# Design review: a minibinder against bacterial glutaredoxin

Target, bacterial glutaredoxin: MRTLEIELFTSPGCPRCARLRTLVDAYAARARSGVHVCVVDVVAELDRAVELGVRATPALVVDGRLVLTGTPTPARLRSLLDERLGRSRGKRE

Starting binder: SNKKKKEIKKVLKEKLGYNVKDVFFDKNGLDLEMETKKGKTAFMYFGTSSKDFVESLLKQYEQ

This is the structural model for those sequences.
Amino acid sequence: MRTLEIELFTSPGCPRCARLRTLVDAYAARARSGVHVCVVDVVAELDRAVELGVRATPALVVDGRLVLTGTPTPARLRSLLDERLGRSRGKRE
Amino acid sequence: SNKKKKEIKKVLKEKLGYNVKDVFFDKNGLDLEMETKKGKTAFMYFGTSSKDFVESLLKQYEQ
Repeated sequence: MRTLEIELFTSPGCPRCARLRTLVDAYAARARSGVHVCVVDVVAELDRAVELGVRATPALVVDGRLVLTGTPTPARLRSLLDERLGRSRGKRE
Repeated sequence: SNKKKKEIKKVLKEKLGYNVKDVFFDKNGLDLEMETKKGKTAFMYFGTSSKDFVESLLKQYEQ
């Protein structure tokens, strides 16, 4: 079964990261299943972050691709993730 | 300040093994110029004060 893999790239002492984390956690809770959230400390995984195109924190990487940087509105975040969740549940890769 | 730049470089090297080439501050955060393990220069921006960044880094990686 496919799962939407959400990686939230954060940094130490980052209030905007905490805000995005709250929004993403709420989304995952609302989805009930098929959404996995992992918090990634960008300084611990810098090489991977750079390879993904992460240039600032917070950043949201979904299924291995950079989706956004910064903290969007709740509605924008929900729209972006809903689109990808629909693709994940209905498609391979 | 050069003192804060030196502290950030030291902590990242000692705790995580990264070579930080330079640190740039602005009023809302800091930008790190670092070397990736593939030898390329990379920039990463953090929207937090240098004080909060260092304190959080030390707390997170002291153990």

Every structure and every effect on binding described here comes from computation, not experiment.

## 1. Tyr18 to Asp, Ser56 to Ala

Binder Tyr18, in a loop, lies against target Leu46 and hydrogen-bonds to its backbone, while Ser56 in helix 2 meets target Pro12 and Gly13. The pair of substitutions is predicted to weaken binding and is dropped. No reliable pose emerges, possibly because a ring and both hydroxyls are lost.

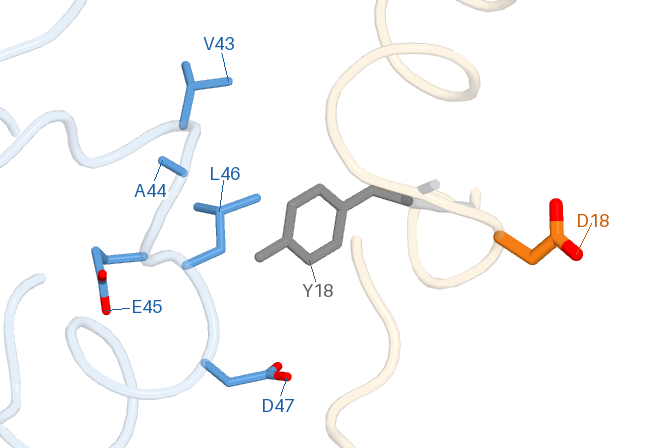
Tyr18 to Asp near target Leu46, with the old side chain gray, the new one orange and target residues blue. In every panel, a dashed line is a polar contact in that particular model; the text goes by what most predictions agree on, which may be fewer bonds.

## 2. Tyr18 to Phe, Thr36 to Val, Asp52 to Asn, Phe53 to Leu

Binder Tyr18, Thr36 and Phe53 touch target Leu46, Val50 and Pro12 respectively, and Asp52 grazes target Gly13. Computed binding goes down sharply, so the starting design stays. The variant cannot be placed confidently, and no single substitution can be blamed.

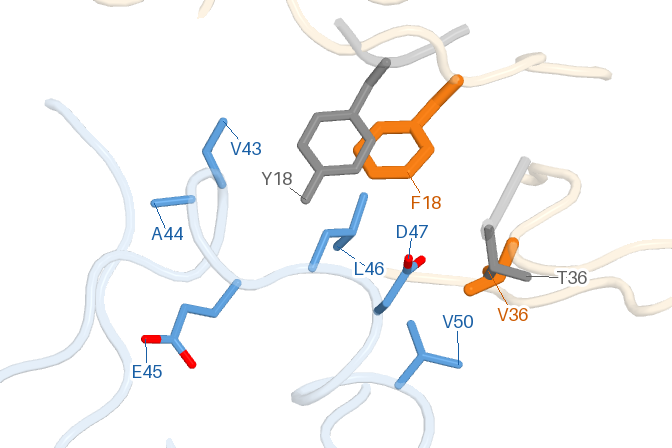
Tyr18 to Phe and Thr36 to Val, with target Leu46 and Val50.

## 3. Tyr18 to Asn, Phe43 to Asn, Thr48 to His, Ser56 to Glu

Binder Thr48 and Ser56 hydrogen-bond to the target's Gly13 backbone, Tyr18 holds target Leu46, and Phe43 brushes target Arg55. This set is expected to reduce affinity and is discarded. Its pose is uncertain, but larger side chains may fit poorly beside Gly13.

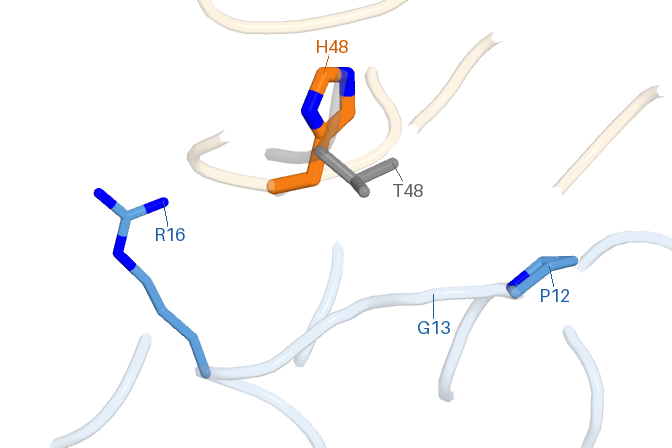
Thr48 to His beside target Pro12, Gly13 and Arg16.

## 4. Leu12 to Gln, Leu16 to Ile, Met44 to His, Tyr45 to Val

In binder strand 3, Met44 nestles among target Val42, Val54, Arg55 and Ala56, and Tyr45 pairs backbones with target Arg55 and Thr57. In helix 1, Leu16 and, marginally, Leu12 reach target Val43. The modelled interaction gets much weaker, and nothing is kept. No pose is dependable; polar histidine plausibly suits methionine's greasy site badly.

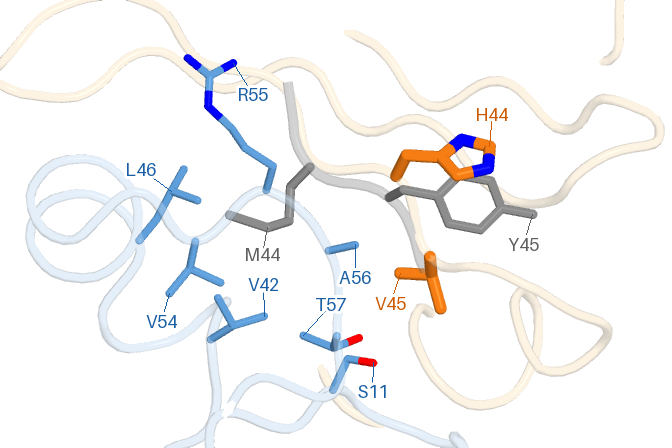
Met44 to His and Tyr45 to Val, overlaid on the earlier pose, near target Val42 and Val54 through Thr57.

## 5. Leu16 to Val, Phe46 to His

Both binder residues touch target Val43, and Phe46 also covers target Ser11 and Val42. Computed binding is essentially unchanged, so neither substitution is adopted. Val16 keeps its contact, while His46 hydrogen-bonds to Ser11 but leaves the valines. Polar gains may offset lost packing.

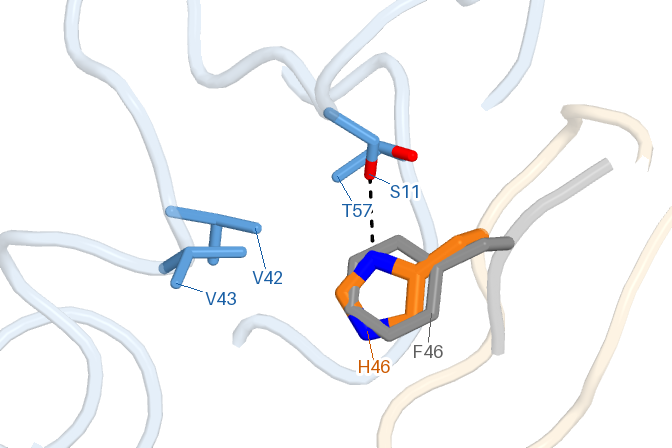
Phe46 to His among target Ser11, Val42 and Val43.

## 6. Phe46 to Tyr, Leu57 to Tyr

Binder Phe46 rests on target Ser11, Val42 and Val43, while Leu57 in helix 2 skims target Pro12 and Val43. The tyrosines are predicted to impair binding and are rejected. Without a trustworthy pose, crowding around Val43 is only a guess.

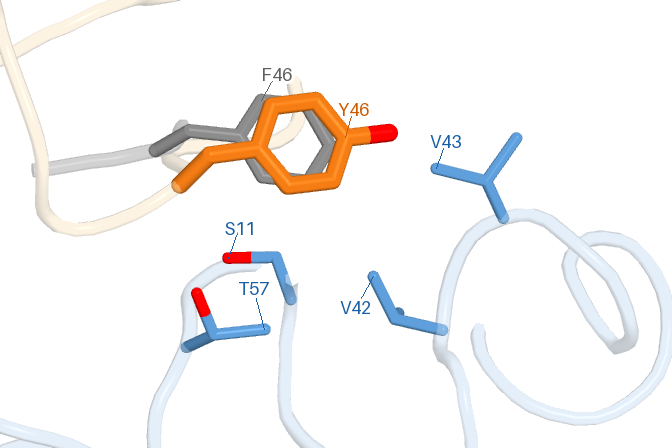
Phe46 to Tyr facing target Ser11, Val42 and Val43.

## 7. Met34 to Phe, Tyr45 to Leu

Binder Met34 in strand 2 contacts target Leu46, and Tyr45 bonds through its backbone to target Arg55 and Thr57. Together the substitutions are expected to enhance affinity, making this the best design so far.

Phe34 stays on Leu46, perhaps offering a broader nonpolar surface, while Leu45 touches target Ser11. The pose shifts, and strand 3 appears to slip by one residue: binder Met44 takes over the backbone pairing and Phe43 fills the hydrophobic site. Neither substitution can be credited alone.

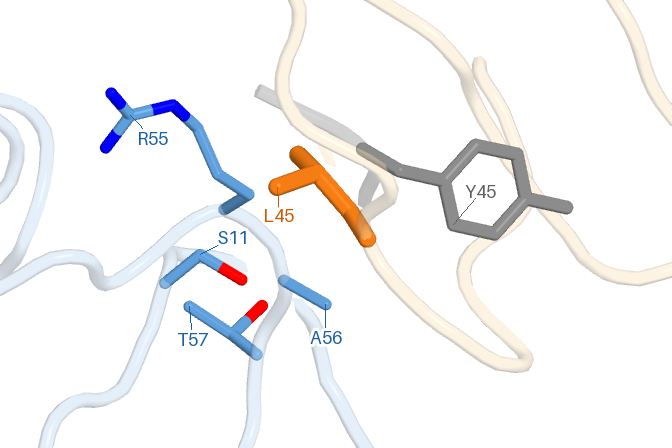
Tyr45 to Leu with target Ser11, Arg55 and Thr57.

## 8. Val11 to Ile, Leu45 to Phe

Binder Val11 in helix 1 has no lasting target contact, and Leu45 touches target Ser11. Computed binding goes down, so both stay as they were. Phe45 additionally reaches target Val43, but binder Thr36, Lys37 and Lys38 lose packing along the target helix, suggesting that the ring nudges them away.

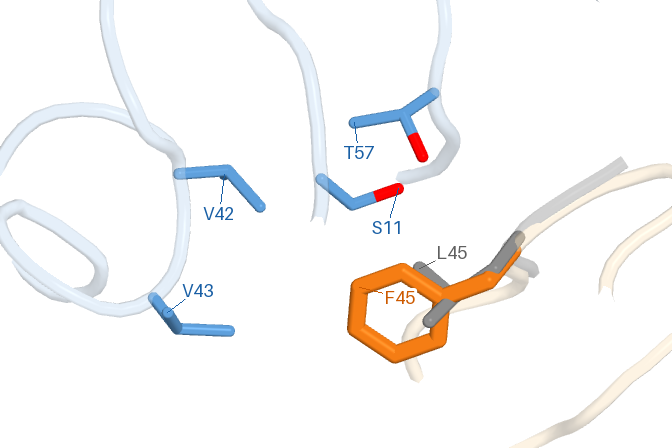
Leu45 to Phe near target Ser11 and Val43.

## 9. Leu45 to Val

Binder Leu45, against target Ser11, now changes alone. Valine is predicted to weaken binding greatly, and leucine is retained. No convincing pose results. Taken with step 8, this suggests that leucine fits this arrangement, with valine too short and phenylalanine possibly too bulky.

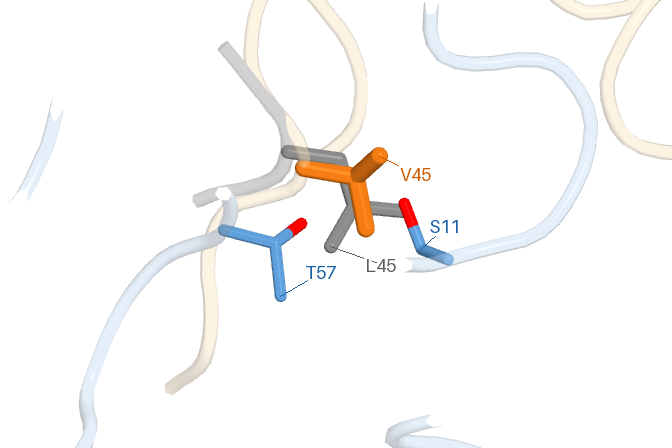
Leu45 to Val beside target Ser11 and Thr57.

## 10. Tyr18 to Phe, Lys37 to Arg

Binder Tyr18 touches target Val43 and Leu46 and hydrogen-bonds to the Val43 backbone; loop residue Lys37 bonds through its backbone to target Asp47. The modelled interaction gets weaker, and the pair is set aside. In a shifted pose, Arg37 adds a salt bridge to Asp47, while Phe18 lies on Leu46 and Asp47 without a hydrogen bond. The bridge may not repay the missing hydroxyl.

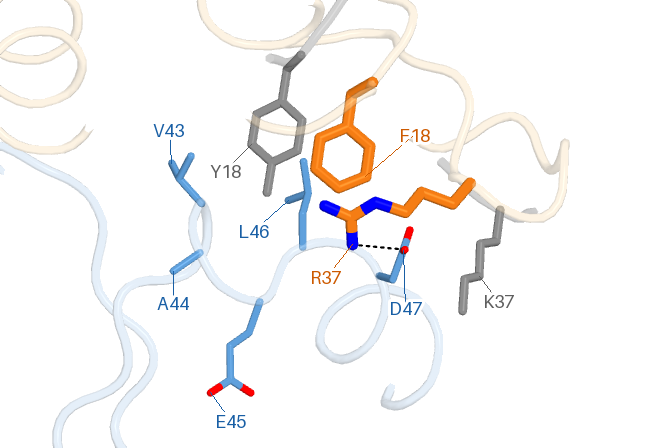
Tyr18 to Phe and Lys37 to Arg along target Val43 through Asp47.

## 11. Lys37 to Arg, Phe43 to Trp, Met44 to His, Phe53 to Leu

Binder Phe43 fills the site around target Val42, Leu46 and Val54, and Met44 pairs with target Arg55 and Thr57. Lys37 meets target Asp47, and Phe53 covers target Pro12 and Val43. These changes are expected to reduce affinity severely and are abandoned. The pose is unresolved, though tryptophan may overfill the site.

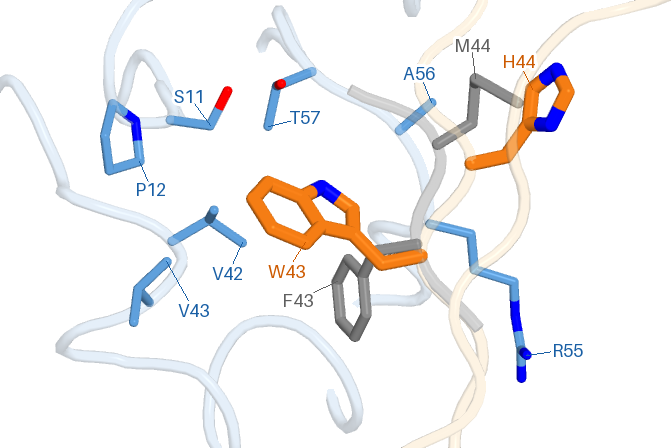
Phe43 to Trp and Met44 to His, with target Val42, Arg55 and Thr57.

## 12. Phe53 to Met

Binder Phe53 in helix 2 spans target Pro12 and Val43. Predicted binding holds about level, leaving the best design so far in place. Met53 keeps only Pro12, and the pose shifts, bringing binder Tyr18 onto target Asp47. Another sizeable nonpolar side chain apparently serves here.

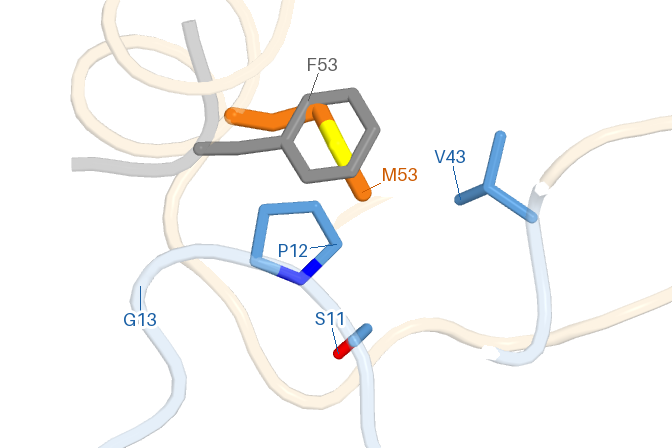
Phe53 to Met near target Pro12 and Val43.

## 13. Leu16 to Tyr, Phe46 to Ile, Gly47 to Ser, Val54 to Ala

Binder Leu16 touches target Val43, while Phe46 lies against target Arg16, Ala56, Thr57 and Gly70 and pairs backbones with Thr57. Binder Gly47 grazes target Pro15 and Arg16, and binder Val54 makes no persistent contact. Computed binding goes up, and all four substitutions are carried forward.

Tyr16 covers target Val43 and Ala44, the Ser47 backbone hydrogen-bonds to target Ser11 and Thr57, and Ile46 makes only glancing contacts. Ala54 stays off the interface. The pose shifts, apparently returning strand 3 to its original register. Wider packing and the new bonds may both help, but their effects are not separated.

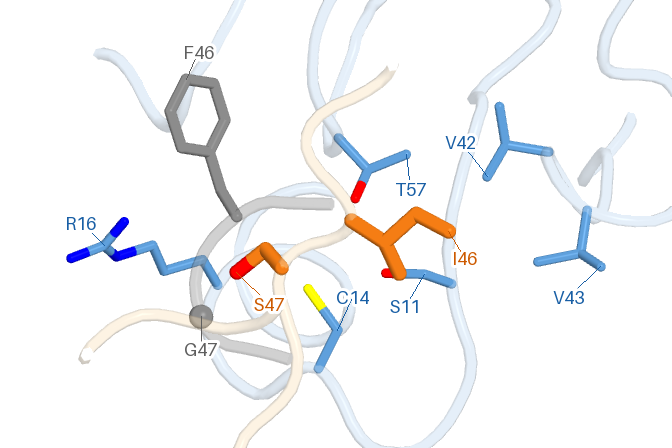
Phe46 to Ile and Gly47 to Ser near target Ser11 and Thr57, with the old binder overlaid on the new pose.

## 14. Tyr18 to Asp, Phe34 to Ile, Ala42 to Val, Thr48 to Ala

Binder Tyr18, Phe34 and Ala42 together cover target Leu46 and Val50, and Thr48 hydrogen-bonds to the target backbone at Pro12 and Gly13. The combination is predicted to impair binding heavily and goes no further. No pose is reliable; losing hydroxyls at separate parts of the interface is one plausible cause.

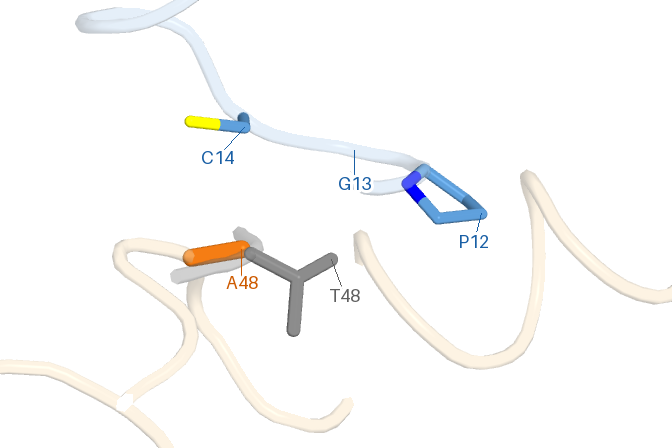
Thr48 to Ala beside target Pro12, Gly13 and Cys14.

## 15. Tyr18 to Gly, Ser56 to Tyr

Binder Tyr18 leans on target Leu46 and hydrogen-bonds to the backbone there and at Ala44, while Ser56 scarcely reaches target Pro12. The modelled interaction gets far weaker, so neither change survives. Tyr56 settles on Pro12, but Gly18 loses hold of the target and binder Ser49 leaves target Pro15. Removing Tyr18 is the likelier cause, given the earlier steps.

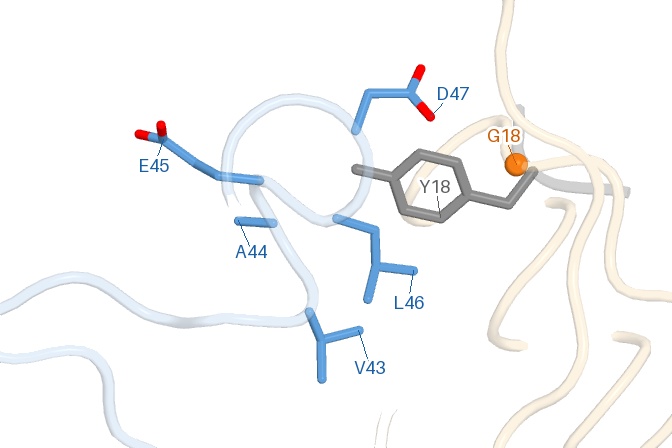
Tyr18 to Gly opposite target Ala44 and Leu46.

## 16. Tyr61 to Ala

Binder Tyr61 in helix 2, initially against target Asp41 and Val43, by now has no stable contact. Alanine is predicted to strengthen binding and is kept. Ala61 makes no stable contact either, but binder Tyr18 gains a hydrogen bond to the target's Asp47 backbone, and binder Asn28 and Met44 reach target Arg16 and Ala56 respectively. Local contacts do not explain the gain, which may be indirect.

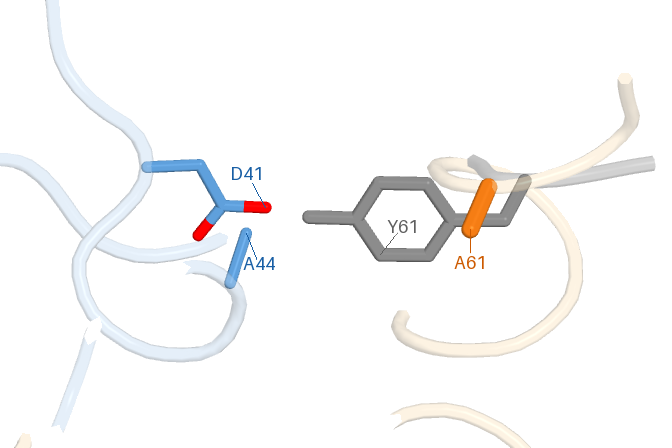
Tyr61 to Ala with target Asp41 and Ala44.

## What the target wants

The best design overall: SNKKKKEIKKVLKEKYGYNVKDVFFDKNGLDLEFETKKGKTAFMLISTSSKDFAESLLKQAEQ

It carries Tyr16, Phe34, Leu45, Ile46, Ser47, Ala54 and Ala61. Its interface is confidently modelled, and its predicted binding is far stronger than the starting design's.

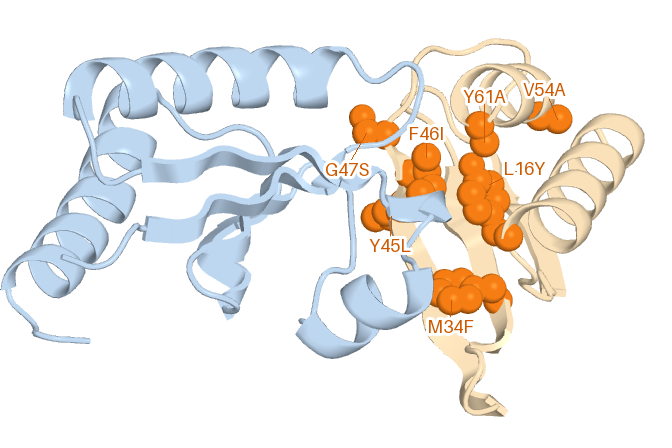
The final complex, with the target pale blue, the binder pale orange and side chains that differ from the start as orange spheres.

The predictions favor a binder strand whose backbone bonds to target Arg55, Thr57 and Ser11, here through Leu45 and Ser47, with nonpolar Met44 lodged among target Val42, Leu46 and Val54. Substitutions in this strand can accompany a change of register, so its contacts need rechecking each time.

Along the target helix, they favor aromatic binder residues: Tyr16 on target Val43 and Ala44, Phe34 on target Leu46 and Val50, and Tyr18 supplying both a ring and a hydroxyl. Binder Lys37 meets target Asp47, and Lys38 forms a salt bridge with target Glu51. At the target's Pro12 and Gly13, the favored design offers small hydrogen-bonding residues, Thr48 and Ser49, and a large nonpolar residue at 53. Alanine is preferred to tyrosine at binder position 61.

The predictions argue against replacing binder Tyr18, since every variant lacking it loses computed binding, although always alongside other substitutions. They also disfavor valine at 45 and, less certainly, histidine at 44.